The antibody Fv covers a surface on the RQC P-site tRNA stabilizing factor of Listeria innocua serovar 6a made up of a short, charged helix, neighbouring strands and a basic loop. All structures and binding effects here are predicted by computation; none is measured in the laboratory.

Target: MATTMRLDKYLKVSRLIKRRTVAKEVAEKGRIAVNGVTAKPGTNVKSGDELVIRFGPKIVTAKIERLEENAKKEQATEMYTILKEERTDESR

Starting design: VH: QVQLVQSGAEVKKPGASVKLSCKASGYIFTLYIMNWVRQAPGQGLEWIGRIQIQNDYTSYAQKFQGRATLTADESTSTAYMELSSLRSEDTAVYFCAREKTRSTYRWFDYWGQGTLVTVSS VL: DIQMTQSPSSLSASVGDRVTITCRASQSISDRLNWYQQKPGKAPKLLIYAASTLQSGVPSRFSGSGSGTDFTLTISSLQPEDFATYYCQQSSIYGSTFGQGTKVEIK

Computed backbone of the complex, before any changes:
Amino acid sequence: MATTMRLDKYLKVSRLIKRRTVAKEVAEKGRIAVNGVTAKPGTNVKSGDELVIRFGPKIVTAKIERLEENAKKEQATEMYTILKEERTDESR
Amino acid sequence: QVQLVQSGAEVKKPGASVKLSCKASGYIFTLYIMNWVRQAPGQGLEWIGRIQIQNDYTSYAQKFQGRATLTADESTSTAYMELSSLRSEDTAVYFCAREKTRSTYRWFDYWGQGTLVTVSS
Amino acid sequence: DIQMTQSPSSLSASVGDRVTITCRASQSISDRLNWYQQKPGKAPKLLIYAASTLQSGVPSRFSGSGSGTDFTLTISSLQPEDFATYYCQQSSIYGSTFGQGTKVEIK
């Protein structure tokens, strides 16, 4: 069990971003912050870190619960807690 | 703002199948798990199964294994439950419920309004 | 399969009463237990998760306690809107089971 994991791998294994190529692109474009600091695909993350992810008009804030390098599908949602979901355009 | 809106009541004959829908809005559909729970008239809550939307992983209560099928359509934010080989004891209100997780804790924080399925000759 | 047994199956109480409902698991579930309230014709509503954590918007007269196999839901001073059926639920990666329910009726 690793104490840290690359951000891009974490996003893929947890399925927070379903496609790895999208996860890498989002991180490379500076659309992910780890504990308030803009992160890169290779940024190491750990349990307790707070992720803020921008998906176009949506912003998701999540807490990393645990790191599982070889997580089974059924475990994926246990790796994170969604703290907040927001829309940037405030459309109703 | 989170809403789960379920399809309308169904009347079926024994041996038929039914497919119910649950349309989600007000949240990012793929980040959560959808559960299905039923309640026969005057009876308690009975868990049927769950689907993890992001990876299509499903699990079912033993009683429903082989009869219930859970699916989801990400493009329409809609979860589905199909129950085959219906019997009169399948008469119940069927609920969808969103599951929130924190580590190994799981709870159902939002529920649909329920769909009555009546199975009679 | 984990069985959840509630006691009592029903009870009658007056406004202002302290109400206690118990839930017993057939094996240890740590604190992975939730409580729901259901009124006739309505969907269940979450009250408490993780044995003792009160859901947002739920009045503080509701409280939960317990760990392992024995759990309690307490309503410190019953209100008219609390007449309903209450369900406990265990839930884990392996599945979920509800108790049979406890109906709280007006005396």

Numbering is sequential along each chain. Antibody residues are marked heavy or light, and unmarked residues belong to the target. Each step modifies the incumbent, the best design so far, and is compared with it.

## Step 1: CDR-H3 and CDR-L3

With heavy T104W, heavy R106M and light I93Q, binding probably deteriorates sharply. No reliable complex emerges. Methionine cannot keep heavy Arg106's salt bridge to Glu78, tryptophan adds bulk nearby, and glutamine makes a packing site against Glu74 and Gln75 polar. Any of these could contribute.

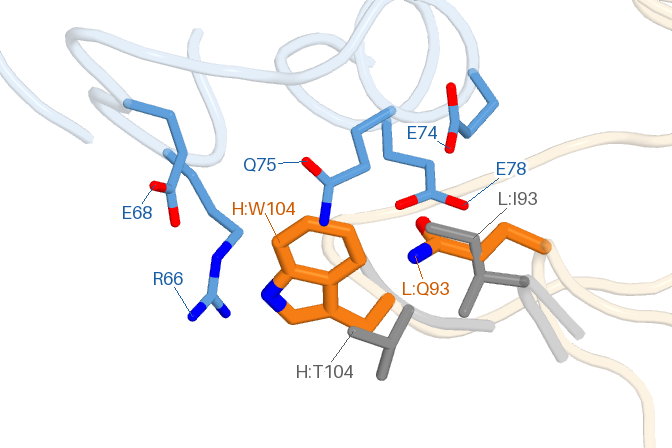
Light I93Q and heavy T104W near Glu74, Gln75 and Glu78, with old side chains gray, new ones orange and target residues blue. Throughout, dashed lines are the polar contacts of just the one model drawn; only those that persist from model to model count as bonds in the text.

## Step 2: Heavy 32 and 55

In simulations, the heavy Y32M and N55Y variant is predicted to bind far less favorably than the incumbent. Its placement is uncertain. Heavy Tyr32 hydrogen-bonds to Glu85, which methionine cannot mimic, and tyrosine may be too large where heavy Asn55 bonds to the Lys73 backbone.

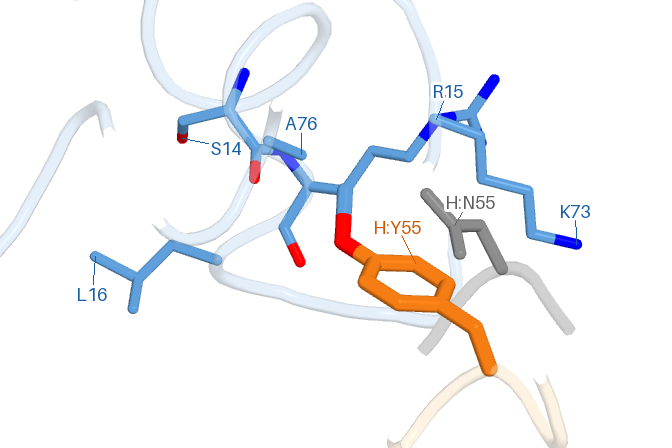
Heavy N55Y with Arg15, Lys73 and Ala76.

## Step 3: Heavy 33 and 57

Between the incumbent and the heavy I33F and Y57G variant, the incumbent is predicted to be much the better binder. The variant finds no convincing orientation. Phenylalanine may crowd Thr77, while glycine removes the ring lying against Lys73 and Glu74.

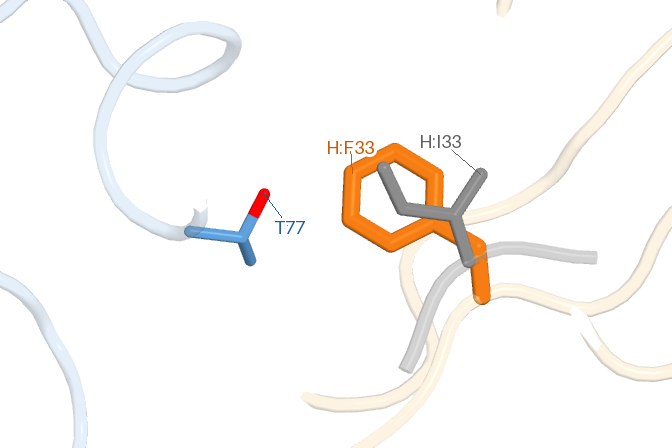
Heavy I33F beside Thr77.

## Step 4: Heavy 101 and 103

Heavy T101S with S103G enhances predicted binding. Both original residues only graze the target, as does the new serine, but heavy Gly103 forms a backbone hydrogen bond to Thr81 and heavy Thr104 now packs against Glu78. Smaller residues plausibly let CDR-H3 settle closer, though CDR-H2 contacts also shift. Both substitutions carry forward.

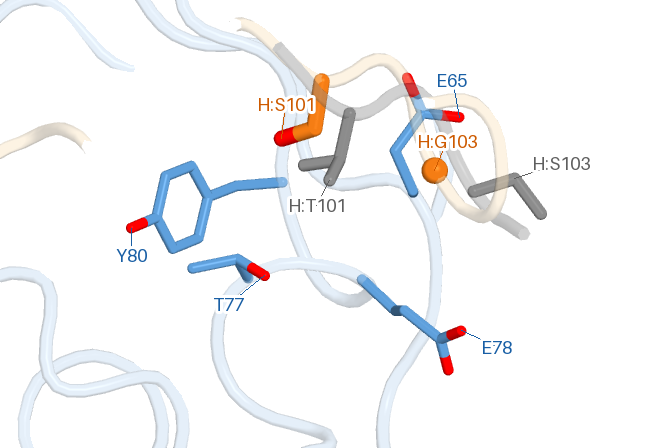
Heavy S103G and T101S near Glu65, Thr77, Glu78 and Tyr80.

## Step 5: Heavy 32

For heavy Y32R, the binding outlook is likely neutral. Arginine keeps the packing on Ile82 and turns tyrosine's hydrogen bond to Glu85 into a salt bridge. Weakened CDR-H2 contacts with Arg15 and Lys73 may offset any gain, and the tyrosine stays.

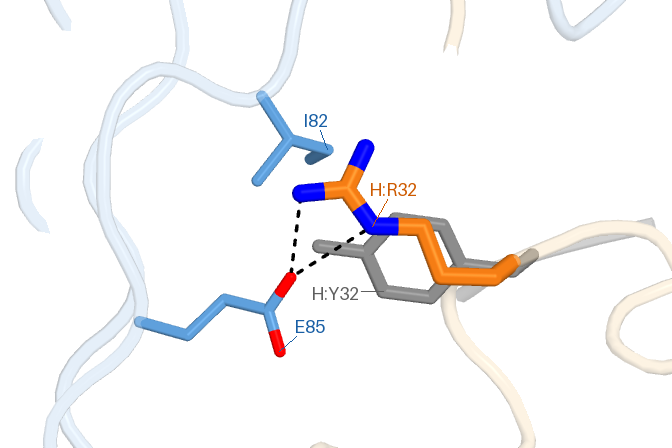
Heavy Y32R with Ile82 and Glu85.

## Step 6: Heavy 101

With heavy S101R, binding probably falls steeply. Where serine hardly reaches the target, arginine packs against Thr77 and Tyr80 and bonds to both backbones. These added contacts do not explain the loss; confining a large, charged group here may cost more than they repay.

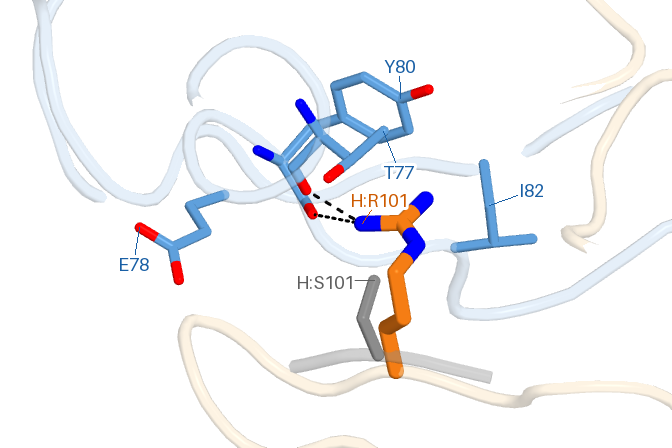
Heavy S101R among Thr77, Glu78, Tyr80 and Ile82.

## Step 7: Heavy 27

In the modelled complex, the heavy Y27K variant binds much less favorably. Tyrosine only brushes Lys58 and Glu85, whereas lysine lies against the similarly charged Arg92. Heavy Tyr32 also loses its bond to Glu85, suggesting that the original ring supports the shape of CDR-H1.

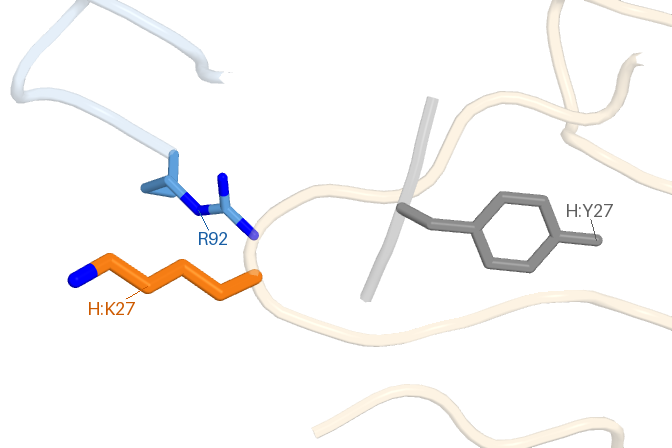
Heavy Y27K near Arg92, with the old binder superposed on the new pose.

## Step 8: Heavy 57

Set against heavy Y57F, the incumbent is the better predicted binder. Both rings pack on Lys73 and Glu74, so the contacts leave the difference unexplained. The hydroxyl may simply suit these charged surroundings better.

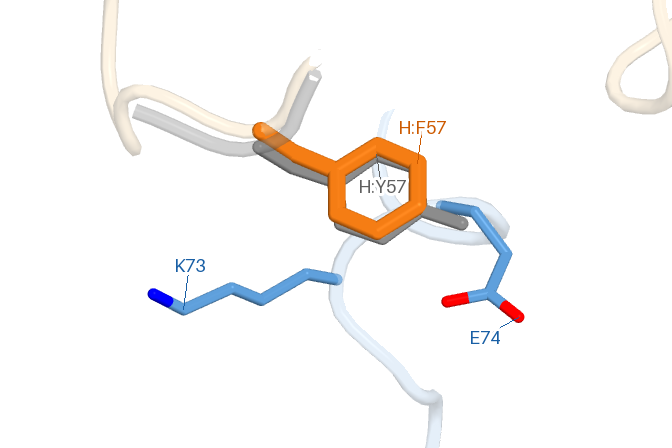
Heavy Y57F against Lys73 and Glu74.

## Step 9: Heavy 54 and 57

Heavy Q54I with Y57E greatly diminishes predicted binding. Isoleucine still packs on Arg15 and Lys18 but loses glutamine's hydrogen bonds to the Arg15 and Leu16 backbone. Glutamate replaces a packing ring with negative charge beside the target's Glu74, and heavy Gln52 and Asn55 lose their bonds to the helix backbone. Either substitution could be costly.

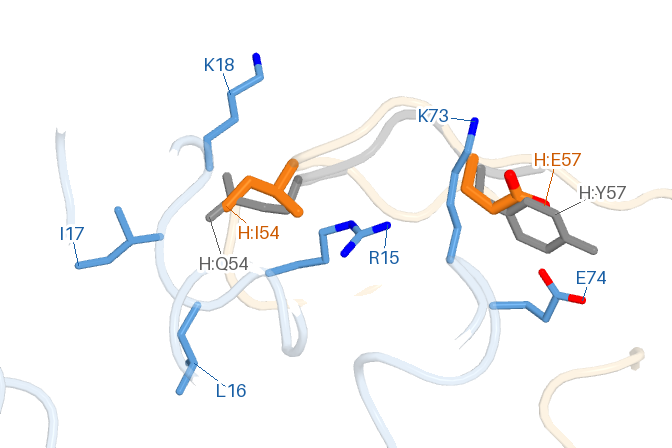
Heavy Q54I and Y57E with Arg15, Leu16, Lys18, Lys73 and Glu74.

## Step 10: Heavy 104

The outlook for heavy T104L is likely strongly negative for binding. Leucine packs on Glu78 as threonine does, and the contacts gained and lost in CDR-H2 give no clear explanation. A larger, purely hydrophobic side chain may be a poor neighbour for that carboxylate.

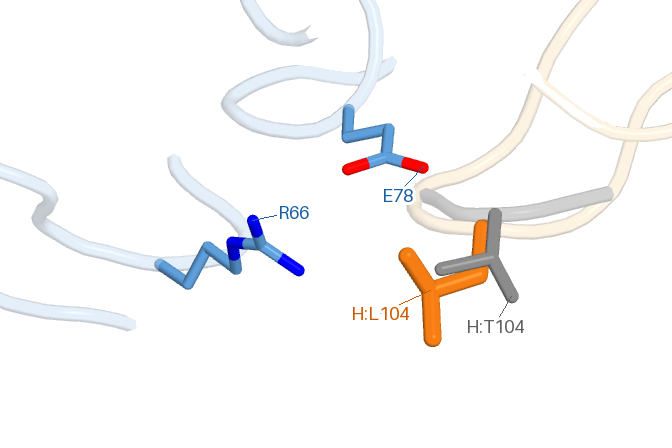
Heavy T104L near Arg66 and Glu78.

## Step 11: Heavy 28

With heavy I28F, binding probably improves. Isoleucine packs on Lys58 and Glu85; phenylalanine extends this to Val60, Glu86 and Arg87 while keeping the backbone hydrogen bond to Glu85. The ring appears to suit a shelf formed by valine and the aliphatic stems of charged residues. This variant becomes the incumbent.

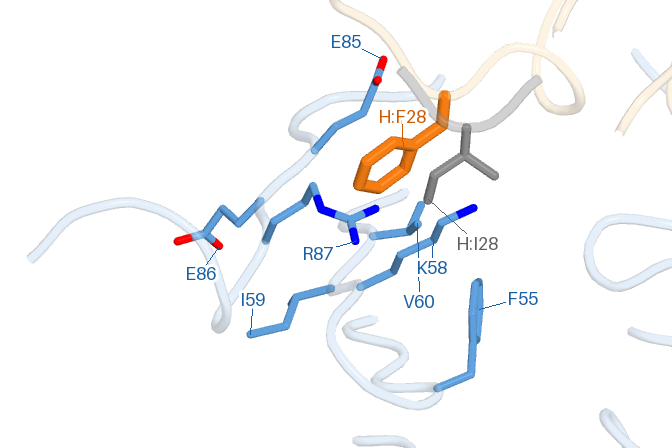
Heavy I28F with Lys58, Val60, Glu85, Glu86 and Arg87.

## Step 12: Heavy 101 and light 95

In simulations, heavy S101T with light G95T is predicted to bind about as favorably as the incumbent. Threonine, like serine, only skims Thr77, Tyr80 and Thr81, and light 95 makes no lasting contact either way. Neither is kept. The result hints that glycine mattered more than serine in step 4.

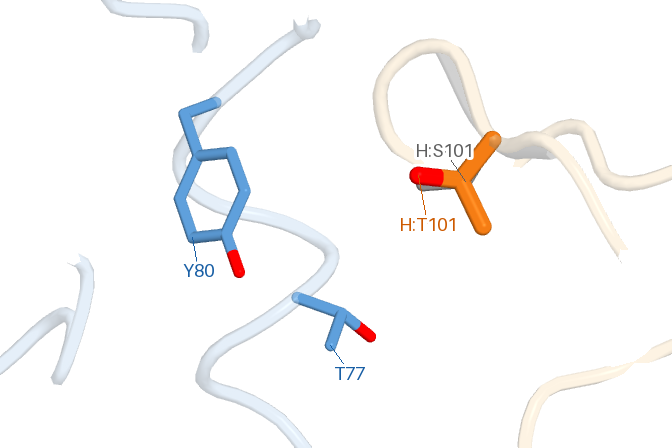
Heavy S101T beside Thr77 and Tyr80.

## Step 13: Heavy 28 and light 93

Compared with heavy F28T plus light I93P, the incumbent is expected to bind far better. The variant cannot be placed with confidence. Threonine removes the ring spanning the strands, and proline may constrain CDR-L3 where isoleucine meets Glu74, Gln75 and Glu78.

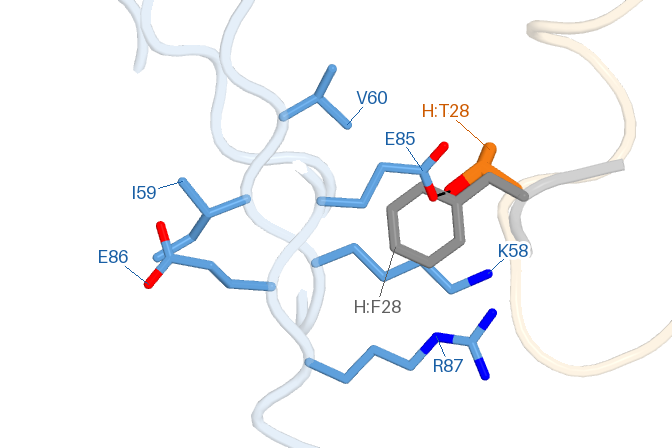
Heavy F28T near Lys58, Val60, Glu85 and Arg87.

## Step 14: Heavy 31 and 33, light 93

Heavy L31Y, heavy I33Y and light I93H together reduce predicted binding severely. Heavy Tyr31 reaches Leu16 and Phe55 but leaves Glu85, heavy Tyr33 bonds to the Glu74 backbone, and light His93 bonds to Glu78. Meanwhile, heavy Gln52 loses its bonds to the helix backbone and heavy Arg106 its bond to Thr77. The bulkier residues may displace better interactions than they supply.

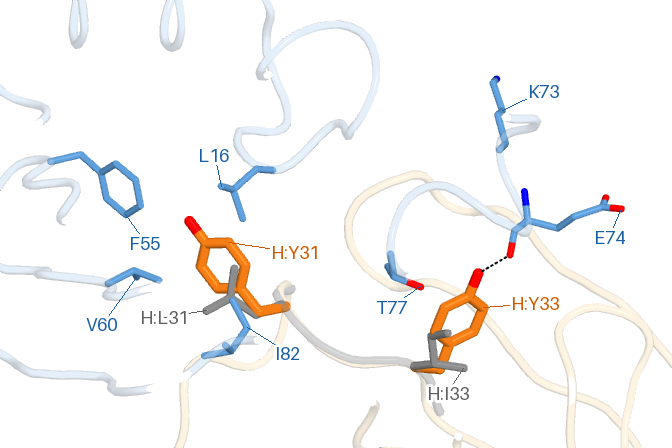
Heavy L31Y and I33Y among Leu16, Phe55, Val60, Glu74, Thr77 and Ile82.

## Step 15: Heavy 100 and 101, light 93

For heavy K100Y, heavy S101T and light I93P, the binding outlook is likely neutral. Lysine by now scarcely contacts Ile82, whereas tyrosine bonds to its backbone and packs on Thr81. Heavy Thr101 stays peripheral, and proline preserves isoleucine's packing, which points toward heavy F28T as a culprit in step 13. The incumbent stands.

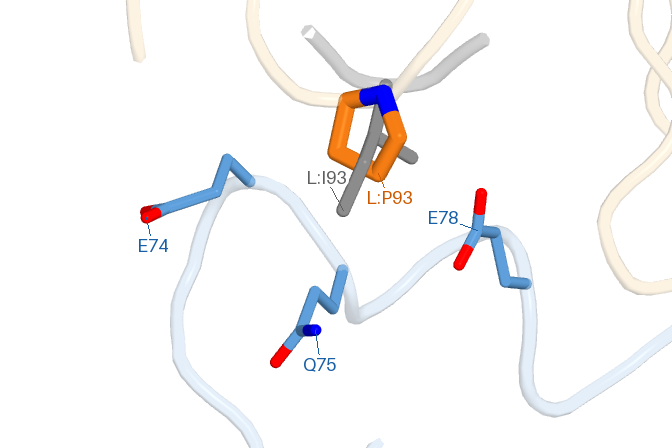
Light I93P against Glu74, Gln75 and Glu78.

## Step 16: Heavy 33 and 100, light 94

With heavy I33T, heavy K100Y and light Y94S, binding probably strengthens. Heavy Tyr100 again engages Thr81 and the Ile82 backbone. Threonine draws back from Thr77, perhaps making room for heavy Gln52, which now packs on Thr77 and Glu74. Light 94 has no persistent contact before or after. Since K100Y accompanied no gain in step 15, credit belongs to the combination, and all three carry forward.

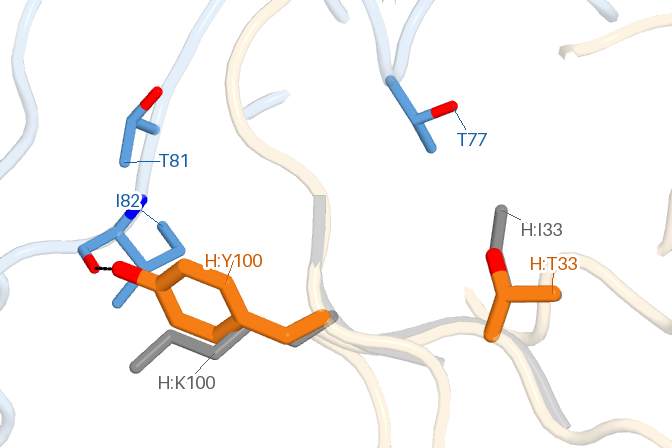
Heavy K100Y and I33T with Thr77, Thr81 and Ile82.

## Step 17: Heavy 28 and 103, light 53

The variant with heavy F28T, heavy G103S and light T53S is predicted to bind less favorably than the incumbent. Heavy Thr28 adds a hydrogen bond to Glu85 but gives up the ring's broad packing. Heavy Ser103 touches Glu65, light 53 stays clear of the target, and heavy Gln54 loses its bonds to the basic loop. The lost packing is a plausible cause, though not an isolated one.

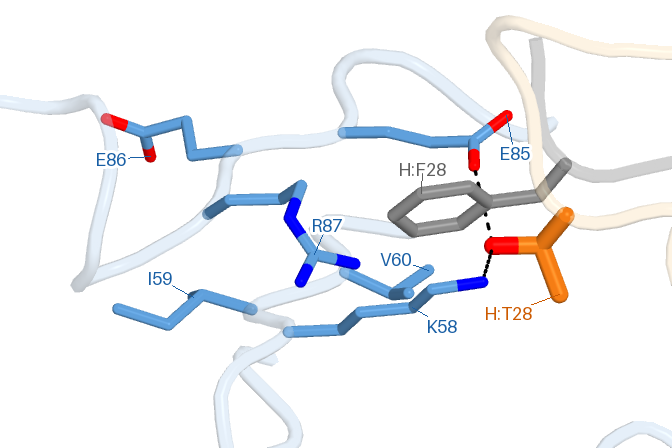
Heavy F28T with Lys58, Val60, Glu85, Glu86 and Arg87.

## Step 18: Heavy 27, 102 and 103

Against heavy Y27R, R102Y and G103R, the incumbent is by far the better predicted binder. No dependable pose is found. The variant replaces the heavy 27 ring with positive charge, as in step 7, swaps out the arginine packing on Thr81, and puts a long side chain where glycine lies near the helix.

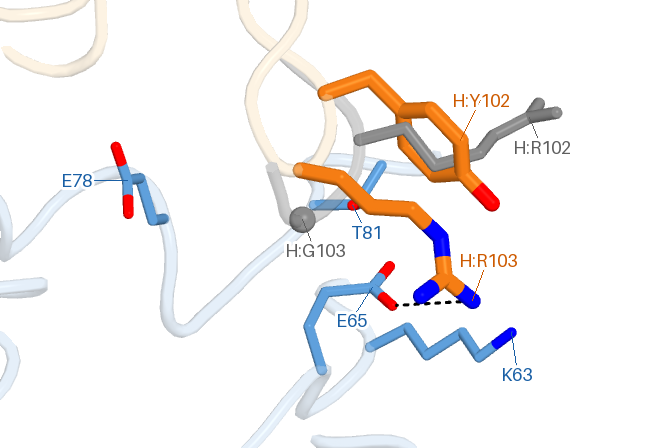
Heavy G103R and R102Y near Lys63, Glu65, Glu78 and Thr81.

## What the target wants

The best design comes from step 16 and carries heavy I28F, I33T, K100Y, T101S and S103G with light Y94S. Its interface is confidently modelled, and it is predicted to bind far better than the starting design.

Final design: VH: QVQLVQSGAEVKKPGASVKLSCKASGYFFTLYTMNWVRQAPGQGLEWIGRIQIQNDYTSYAQKFQGRATLTADESTSTAYMELSSLRSEDTAVYFCAREYSRGTYRWFDYWGQGTLVTVSS VL: DIQMTQSPSSLSASVGDRVTITCRASQSISDRLNWYQQKPGKAPKLLIYAASTLQSGVPSRFSGSGSGTDFTLTISSLQPEDFATYYCQQSSISGSTFGQGTKVEIK

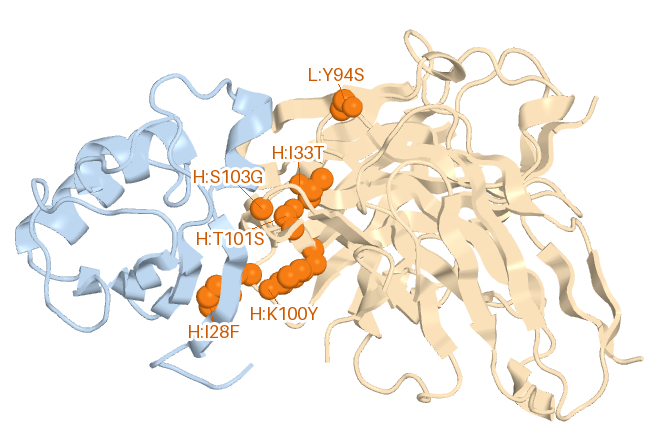
The final complex, with the target pale blue, the binder pale orange and side chains that differ from the start as orange spheres.

On the strands, the predictions favor an aromatic ring at heavy 28, supported by heavy Leu31 against Val60 and Ile82, and a hydrogen-bond donor at heavy 32 for Glu85. Heavy Tyr100 and Arg102 cover Thr81.

Along the helix and basic loop, they favor the amides of heavy Gln52, Gln54 and Asn55, which bond to the target's backbone, and tyrosine at heavy 57. Heavy Arg106 bonds to Thr77, light Ile93 packs on Glu74 and Glu78, and the framework's heavy Glu74 pairs with Lys18.

Small residues appear best at heavy 33, 101, 103 and 104, although only 101 and 104 are tested singly. The predictions argue against bulk at those positions, against positive charge in place of heavy Tyr27 and, less directly, against an acid facing the target's Glu74. Extra contacts alone do not ensure better predicted binding.